# Side-chain edits to a nanobody against a cellulose binding domain

The starting design is a nanobody (VHH) of 117 residues, modelled against a cellulose binding domain-containing protein from Micromonosporaceae. No binding was measured; every structure and effect described here is a computed prediction.

Target sequence: MVDQWAGLSPAAGCTASYRVPGQWQGGFQGEVTVRDSGTAPVSGWSVRFAFADGQRISQPWNARLTQSGAEVTAGSTGWNGALTPGARAAFGFLASTSGGTTTGPVSCTAT

Starting binder sequence: QVQLQESGGGLVQAGGSLRLSCAASGSISSIILEGWYRQAPGKQRELVAVIFDDNAHYADSVKGRFTISRDNAKNTVYLQMDSLRPEDTAVYYCNALVEYYGAEYYWGQGTQVTVSS

Predicted complex (target, then binder):
């Protein structure tokens, strides 16, 4: 009898959290931690957020990152996309800013 | 793994100078950036200086007084601290961002800098 098994499926998912390890006049370091938040492995992840204060990323690492206007999209690389439930990866960047260092909501999409 | 060892802290009069050293050992080819942070009693740890690909950046409170530099032959990062003030009193930590299987920060144990008025 596999009633509970039949009603439960592994679910892939990820969450992302943002922090600013350091800042200076006109610039800062950003860091995003990605976590497999589901019950199934993920093979890749994509993080999306927007800046509100004219921030411009100059040097990313550990992600395939693009910025269009205020919008930032950061995808996993070939080596950090595979995560088991609870596992983490991180990417970061240096950025310029004319104001603050905060972002809008940070979303994560698993693949 | 990377191990970081700070040295050079101590007691100094206001207006004086100190040079902190941070020697790195282990998987040092995986280091992608290095920096100095400090923590005064009752305060959060704050950035002092960071060096990435030979580009240095400084917190506003130390810009013009402190200089971060790297000696690749010795695998050592220095923080030259000039024109020291009592508010620079803190434990100074070096750190490195190391990429070997995911990016992680490694921290030294810290070195005390005390600036007397």
């Amino acid at each position: 009898m596999v009633d509970q098994w039949a009603g439960l499926s592994p679910a892939a998912g990820c969450t992302a959290s943002y922090r600013v390890p350091g800042q200076w006049q006109g610039g800062f370091q950003g860091e995003v931690t990605v976590r497999d938040s589901g019950t199934a492995p993920v093979s890749g992840w994509s993080v999306r957020f927007a800046f509100a204060d004219g921030q411009r990323i100059s040097q990313p690492w550990n992600a395939r990152l693009t910025q269009s206007g205020a919008e930032v999209t950061a995808g996993s690389t070939g080596w950090n996309g595979a995560l088991t439930p609870g596992a983490r990866a991180a990417f970061g960047f240096l950025a310029s800013t004319s104001g603050g260092t905060t972002t809008g909501p940070v979303s994560c999409t698993a693949t | 793994q990377v191990q970081l060892q700070e040295s050079g802290g101590g007691l100094v009069q206001a207006g004086g100078s100190l040079r902190l050293s941070c020697a790195a050992s282990g998987s040092i080819s995986s280091i992608i950036l290095e920096g100095w942070y400090r923590q005064a009693p009752g305060k959060q740890r704050e950035l002092v200086a960071v060096i990435f690909d030979d580009n240095a950046h400084y917190a506003d409170s130390v810009k013009g007084r402190f200089t971060i530099s790297r000696d690749n032959a010795k695998n050592t990062v220095y923080l030259q601290m000039d024109s020291l003030r009592p508010e620079d009193t803190a434990v100074y930590y070096c750190n490195a961002l190391v990429e070997y299987y995911g990016a992680e920060y490694y921290w030294g144990q810290g070195t005390q800098v005390t600036v007397s008025s």

Numbering runs sequentially along each chain and follows no antibody scheme. The binder's Ile32 and Leu33 (CDR1) and Leu97 (CDR3) gather around Trp61, on a target strand. Its Val50 and His57 (CDR2) and Leu47 (framework) meet Trp24, in a target loop. Binder Phe52 rests against target Gln59 and Leu94, and framework Tyr37 hydrogen-bonds to target Gln29. This design is the first running best.

## Leucine 33 to phenylalanine

Binder Leu33, in CDR1, contacts target Trp61. With phenylalanine here, predicted association improves greatly, and the mutant becomes the running best. The ring keeps Trp61 and also reaches target Gln29 and Leu94, probably filling space that leucine leaves open. Nearby, binder Ile32 gains Gln59, Leu47 gains Gln23, and Phe52 trades Gln59 for Trp24.

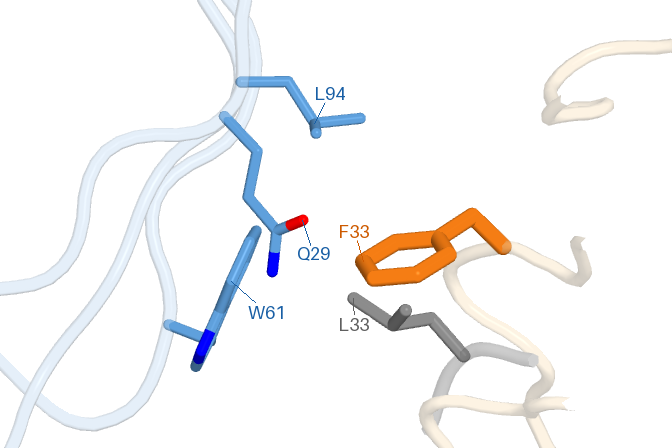
Leucine 33 to phenylalanine beside Gln29, Trp61 and Leu94, with the old side chain gray, the new one orange and target residues blue. Only one of the repeated predictions is pictured each time, with dashes for its possible hydrogen bonds; only those that persist from model to model count as bonds in the text.

## Tyrosine 105 to arginine

Binder Tyr105, in CDR3, hydrogen-bonds to target Gln29. On this edit, modelled binding suffers severely, and tyrosine stays. The mutant has no reliable placement on the target, so its contacts cannot be read. A long, charged side chain may be hard to accommodate here.

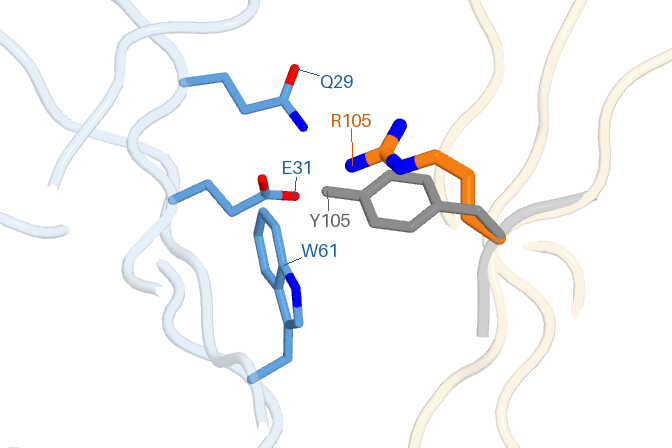
Tyrosine 105 to arginine, laid onto the earlier pose, with target Gln29, Glu31 and Trp61.

## Glycine 102 to arginine

Binder Gly102, in CDR3, only grazes target Asn62 and Trp79. For the arginine mutant, binding is predicted to improve, and it becomes the running best. Arg102 lies against Trp79, plausibly because a long, positively charged side chain pairs well with the electron-rich indole ring.

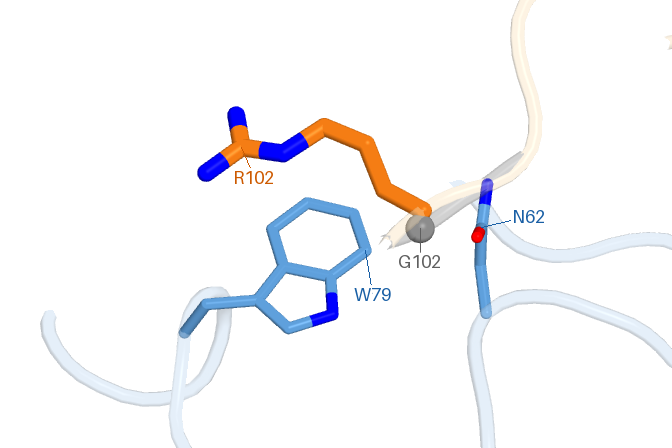
Glycine 102 to arginine, with target Asn62 and Trp79.

## Phenylalanine 52 to methionine and tyrosine 101 to tryptophan

Binder Phe52 (CDR2) contacts target Trp24 and Leu94, while Tyr101 (CDR3) brushes Trp79. With both edits, computed association deteriorates sharply, and neither is kept. Met52 holds Leu94 but loses Trp24, and Trp101 settles against Trp79. Losing the ring at 52 may matter, but this mutant cannot separate the two effects.

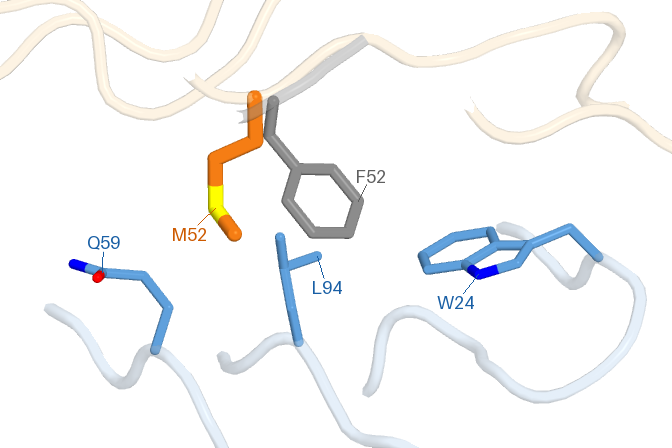
Phenylalanine 52 to methionine, with target Trp24, Gln59 and Leu94.

## Valine 50 to leucine

Binder Val50, in CDR2, sits against target Trp24. Predicted binding is essentially unaffected by leucine, and valine stays. Leu50 contacts Gln29 instead. Binder His57 gains a hydrogen bond to Trp24 and Phe52 moves from Trp24 to Gln59, while Ile32 loses Trp61 and Phe33 loses Gln29. The gains and losses may cancel.

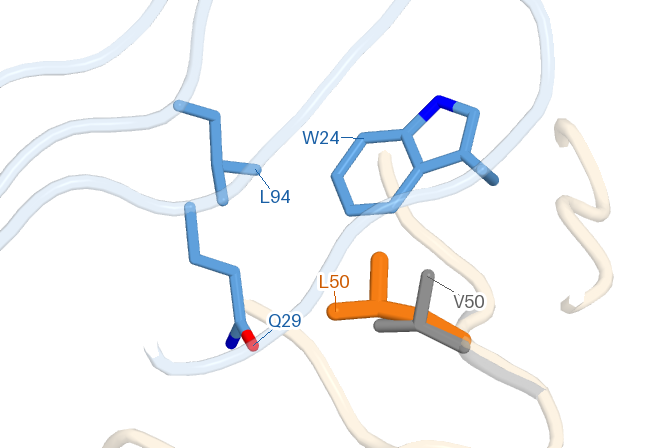
Valine 50 to leucine, with target Trp24, Gln29 and Leu94.

## Tyrosine 58 to methionine

Binder Tyr58, in CDR2, skims target Trp24 and Gln25. For this mutant, modelled binding persists much as before, and the edit is not kept. Methionine makes the same marginal contacts, suggesting that the tyrosine ring contributes little.

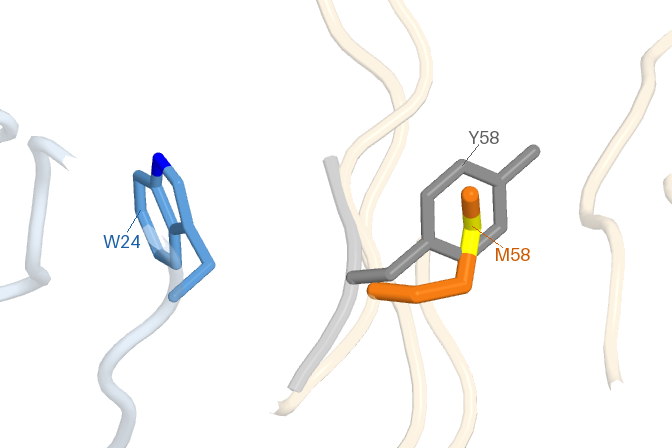
Tyrosine 58 to methionine, with target Trp24.

## Arginine 102 to lysine

Binder Arg102 lies against target Trp79. With lysine, predicted association holds, and the running best keeps arginine. Lys102 also meets Trp79, now joined by binder Tyr101. Either long, positive side chain appears to suit this ring.

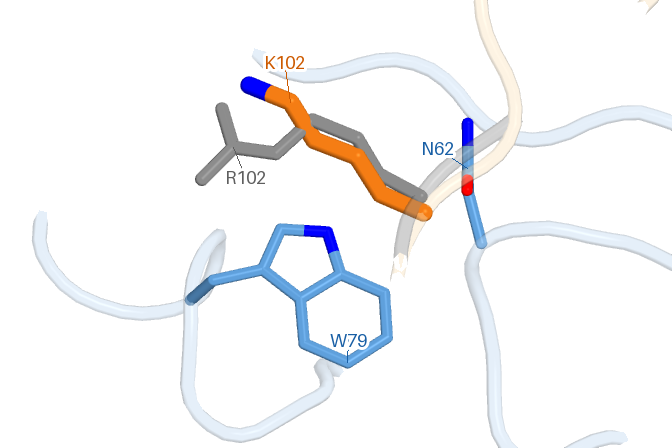
Arginine 102 to lysine, with target Asn62 and Trp79.

## Isoleucine 32 to threonine and leucine 97 to glutamate

Binder Ile32 contacts target Gln59 and Trp61, and Leu97 also meets Trp61. On this pair, computed binding suffers heavily, and both edits are dropped. No dependable pose emerges. Both edits make the surroundings of Trp61 more polar, a likely cost, though their separate shares are unknown.

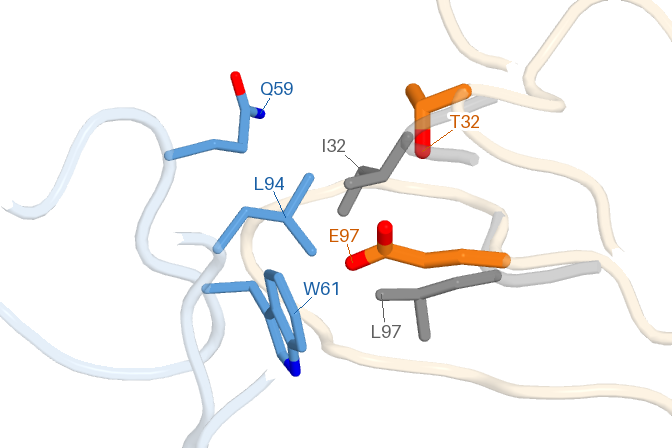
Isoleucine 32 to threonine and leucine 97 to glutamate, laid onto the earlier pose, with target Gln59, Trp61 and Leu94.

## Phenylalanine 52 to methionine

Binder Phe52, which spans target Trp24 and Leu94, is now edited alone. For this mutant, predicted binding deteriorates, and phenylalanine stays. Met52 reaches both residues, so a flexible chain may simply fit them less well than a flat ring. The loss is smaller than in the earlier pair, suggesting that Trp101 adds a cost there.

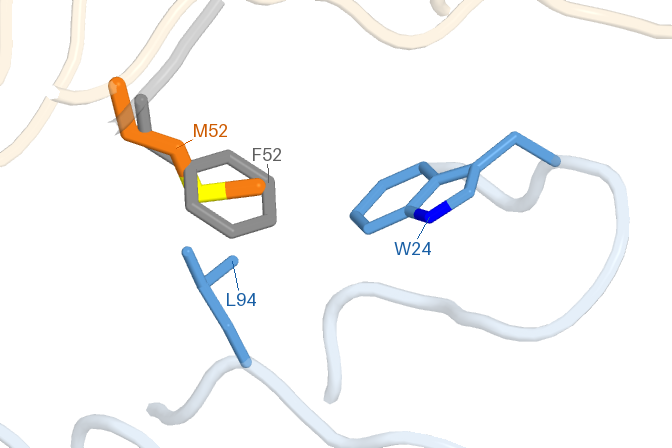
Phenylalanine 52 to methionine, with target Trp24 and Leu94.

## Tyrosine 101 to phenylalanine

Binder Tyr101 makes glancing contact with target Trp79. With phenylalanine, modelled association seems to hold, and the running best is unchanged. Phe101 sits more fully against Trp79 without evident benefit, and the tyrosine hydroxyl appears dispensable.

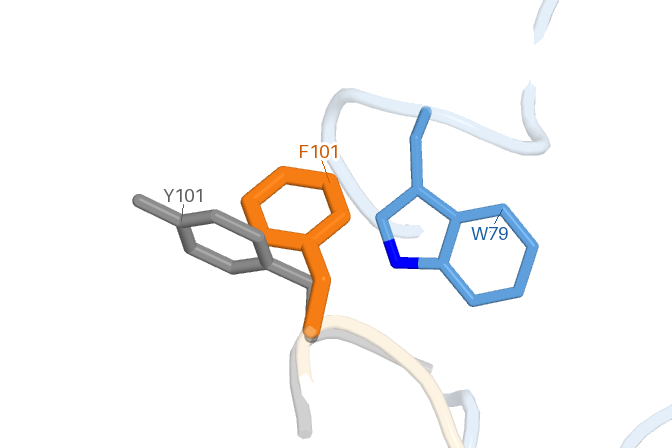
Tyrosine 101 to phenylalanine, with target Trp79.

## Tyrosine 101 to leucine and alanine 103 to threonine

In the binder's CDR3, Tyr101 brushes target Trp79, while Ala103 contacts Trp61 and hydrogen-bonds through its backbone to Asn62. Predicted binding suffers greatly with these edits, and neither is kept. Leu101 makes no lasting target contact, Thr103 retains alanine's contacts, and binder His57 gains a hydrogen bond to Trp24. These small shifts do not explain so large a loss.

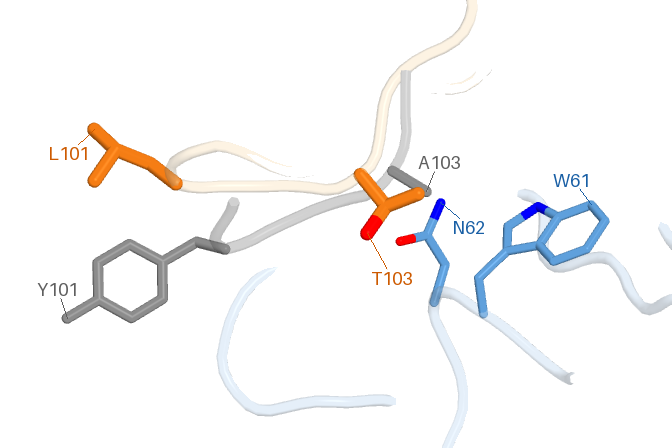
Alanine 103 to threonine and tyrosine 101 to leucine, with target Trp61 and Asn62.

## Phenylalanine 33 to leucine and tyrosine 105 to isoleucine

Binder Phe33 contacts target Gln29, Trp61 and Leu94, and Tyr105 hydrogen-bonds to Gln29. For this mutant, computed binding deteriorates steeply, and both aromatic residues stay. Leu33 retains only Leu94, Ile105 just grazes Gln29, and binder Ile32 loses Trp61. Given the first mutant, undoing Phe33 probably accounts for much of the loss.

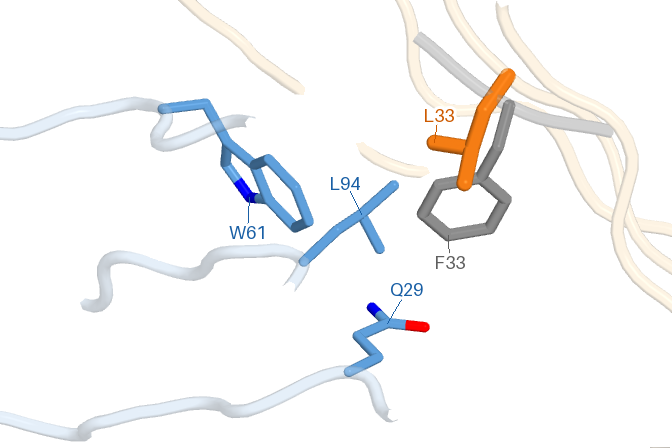
Phenylalanine 33 to leucine, with target Gln29, Trp61 and Leu94.

## Leucine 97 to glutamate

Binder Leu97, against target Trp61, is now edited alone. With glutamate, predicted association deteriorates drastically, and leucine stays. The binder again lacks a reliable pose, so this edit suffices for a large loss without Thr32. Burying a carboxylate against the indole ring is probably costly.

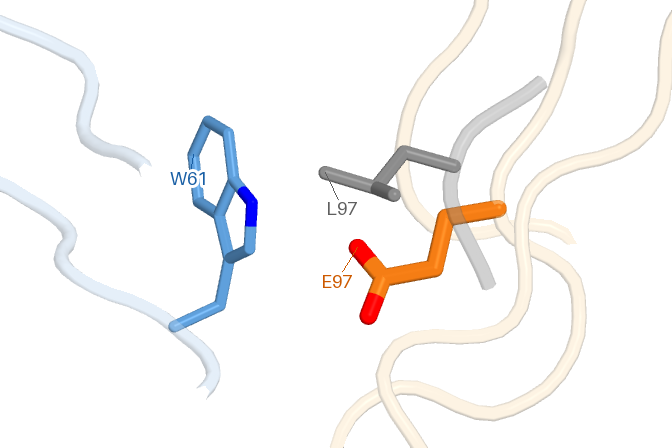
Leucine 97 to glutamate, laid onto the earlier pose, with target Trp61.

## Leucine 97 to phenylalanine

The same binder leucine, beside target Trp61, is exchanged for an aromatic residue. On this edit, modelled binding suffers severely, and the running best stands. The mutant's placement is uncertain. Since phenylalanine is also nonpolar, the site probably demands leucine's size and shape as well as its hydrophobicity.

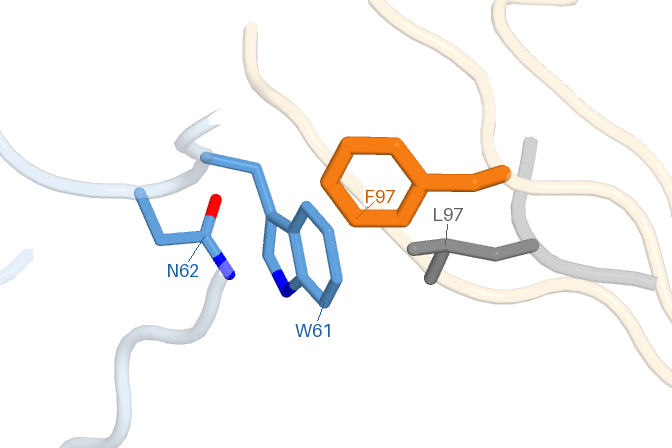
Leucine 97 to phenylalanine, with target Trp61 and Asn62.

## Phenylalanine 52 to tyrosine and arginine 102 to histidine

Binder Phe52 contacts target Trp24 and Leu94, and Arg102 contacts Trp79. For this mutant, binding is expected to deteriorate, and neither edit is kept. Both new residues retain the same partners. The added hydroxyl or the shorter, mostly neutral histidine could be responsible.

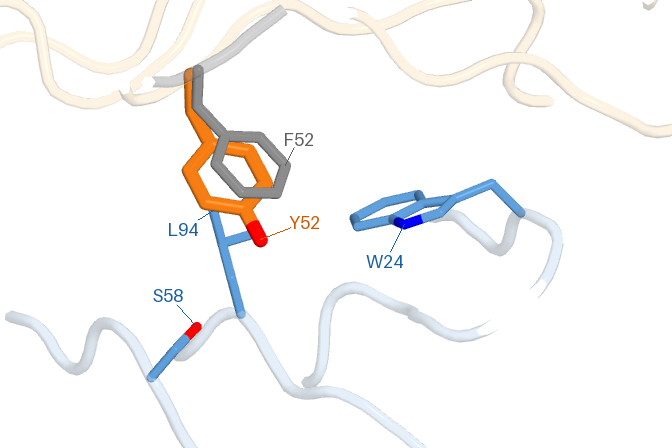
Phenylalanine 52 to tyrosine, with target Trp24, Ser58 and Leu94.

## Tyrosine 58 to tryptophan and arginine 102 to isoleucine

Binder Tyr58 skims target Trp24 and Gln25, while Arg102 rests on Trp79. With both edits, predicted association deteriorates greatly, and both are dropped. Trp58 stays marginal, now also grazing Gln23, and Ile102 still meets Trp79. Binder His57 gains a hydrogen bond to Trp24, and Phe33 loses Gln29. Removing the charge at 102 may contribute, but so may the bulk at 58.

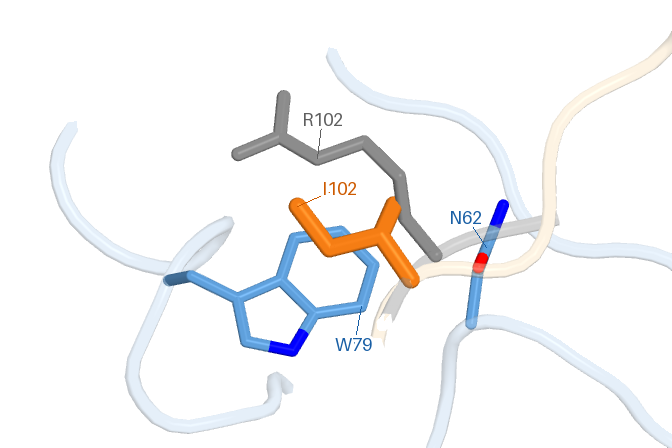
Arginine 102 to isoleucine, with target Asn62 and Trp79.

## Aspartate 54 to glycine and alanine 56 to glycine

Binder Asp54 and Ala56, in CDR2, have no consistent contact with the target. On this pair, computed binding improves, and the mutant becomes the running best. The glycines make no steady contact either, so the interface does not explain the gain. A more relaxed loop or the removal of a negative charge might, and neither edit can be credited alone.

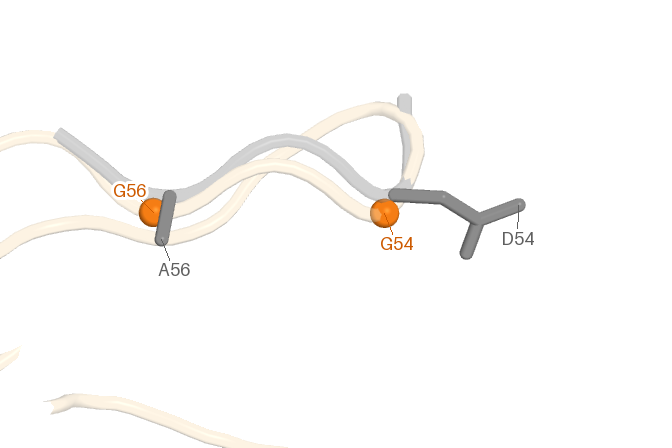
Aspartate 54 to glycine and alanine 56 to glycine, with no target residue close enough to draw.

## Valine 98 to isoleucine

Binder Val98, in CDR3, makes no lasting target contact. For the isoleucine mutant, predicted binding persists nearly unchanged, and valine stays. Ile98 likewise stays off the target, so its extra carbon presumably has little to act on.

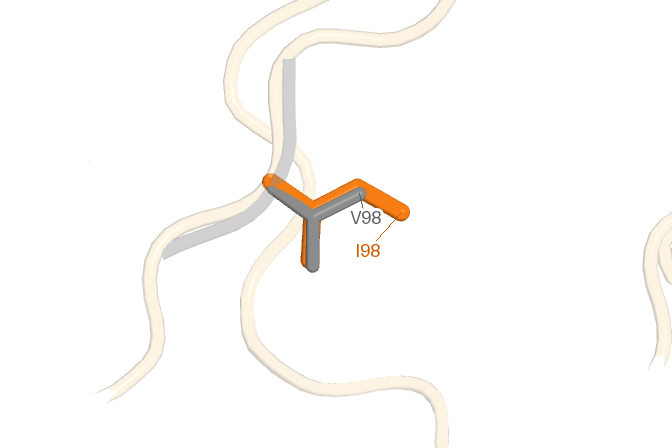
Valine 98 to isoleucine, with no target residue close enough to draw.

## Valine 50 to isoleucine and tyrosine 105 to valine

Binder Val50 contacts target Trp24, and Tyr105 hydrogen-bonds to Gln29. With both edits, modelled association holds, and the running best is unchanged. Ile50 keeps Trp24, while Val105 loses regular contact with the target. Unless Ile50 compensates, the hydrogen bond is expendable, which suggests that the earlier loss with Arg105 comes from arginine itself.

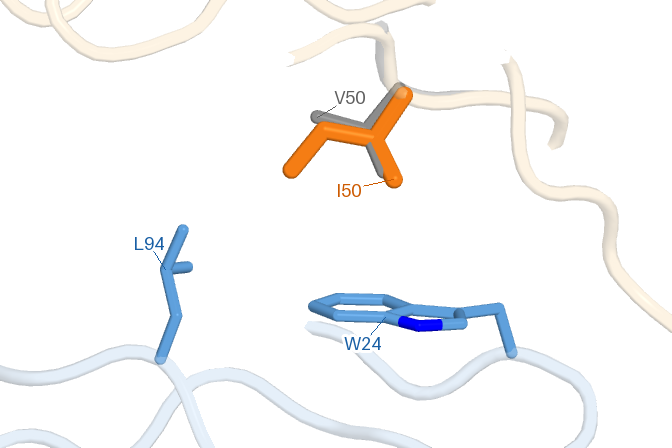
Valine 50 to isoleucine, with target Trp24 and Leu94.

## The best design

The best design carries leucine 33 to phenylalanine, glycine 102 to arginine, aspartate 54 to glycine and alanine 56 to glycine. It is predicted to bind far better than the start, with a confidently modelled interface that also includes a hydrogen bond from framework Lys63 to target Gln25.

Final binder sequence: QVQLQESGGGLVQAGGSLRLSCAASGSISSIIFEGWYRQAPGKQRELVAVIFDGNGHYADSVKGRFTISRDNAKNTVYLQMDSLRPEDTAVYYCNALVEYYRAEYYWGQGTQVTVSS

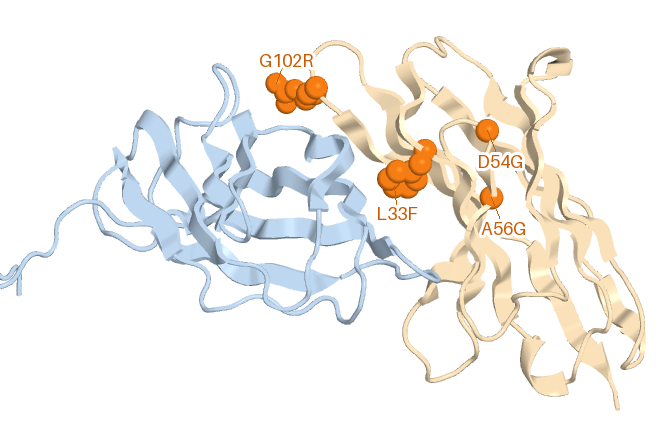
The whole final complex, with the target pale blue, the binder pale orange and side chains that differ from the start as orange spheres.

## What this target wants from a binder

The predictions favor close, largely nonpolar cover of the target's tryptophans. Around Trp61, they favor phenylalanine at binder position 33, which also reaches Gln29 and Leu94, and leucine at 97, supported by Ile32 and Ala103. At Trp24, they favor phenylalanine at 52 and accept an aliphatic residue at 50. At Trp79, they favor arginine or lysine at 102, with tyrosine or phenylalanine at 101. Glycines at 54 and 56 help as a pair, away from the contact surface.

The predictions argue against glutamate or phenylalanine at 97, arginine at 105, methionine at 52 and leucine at 33. Tryptophan or leucine at 101, histidine or isoleucine at 102, threonine at 32 or 103, tyrosine at 52, tryptophan at 58 and isoleucine at 105 appear only in unfavorable pairs, so the case against each is less certain.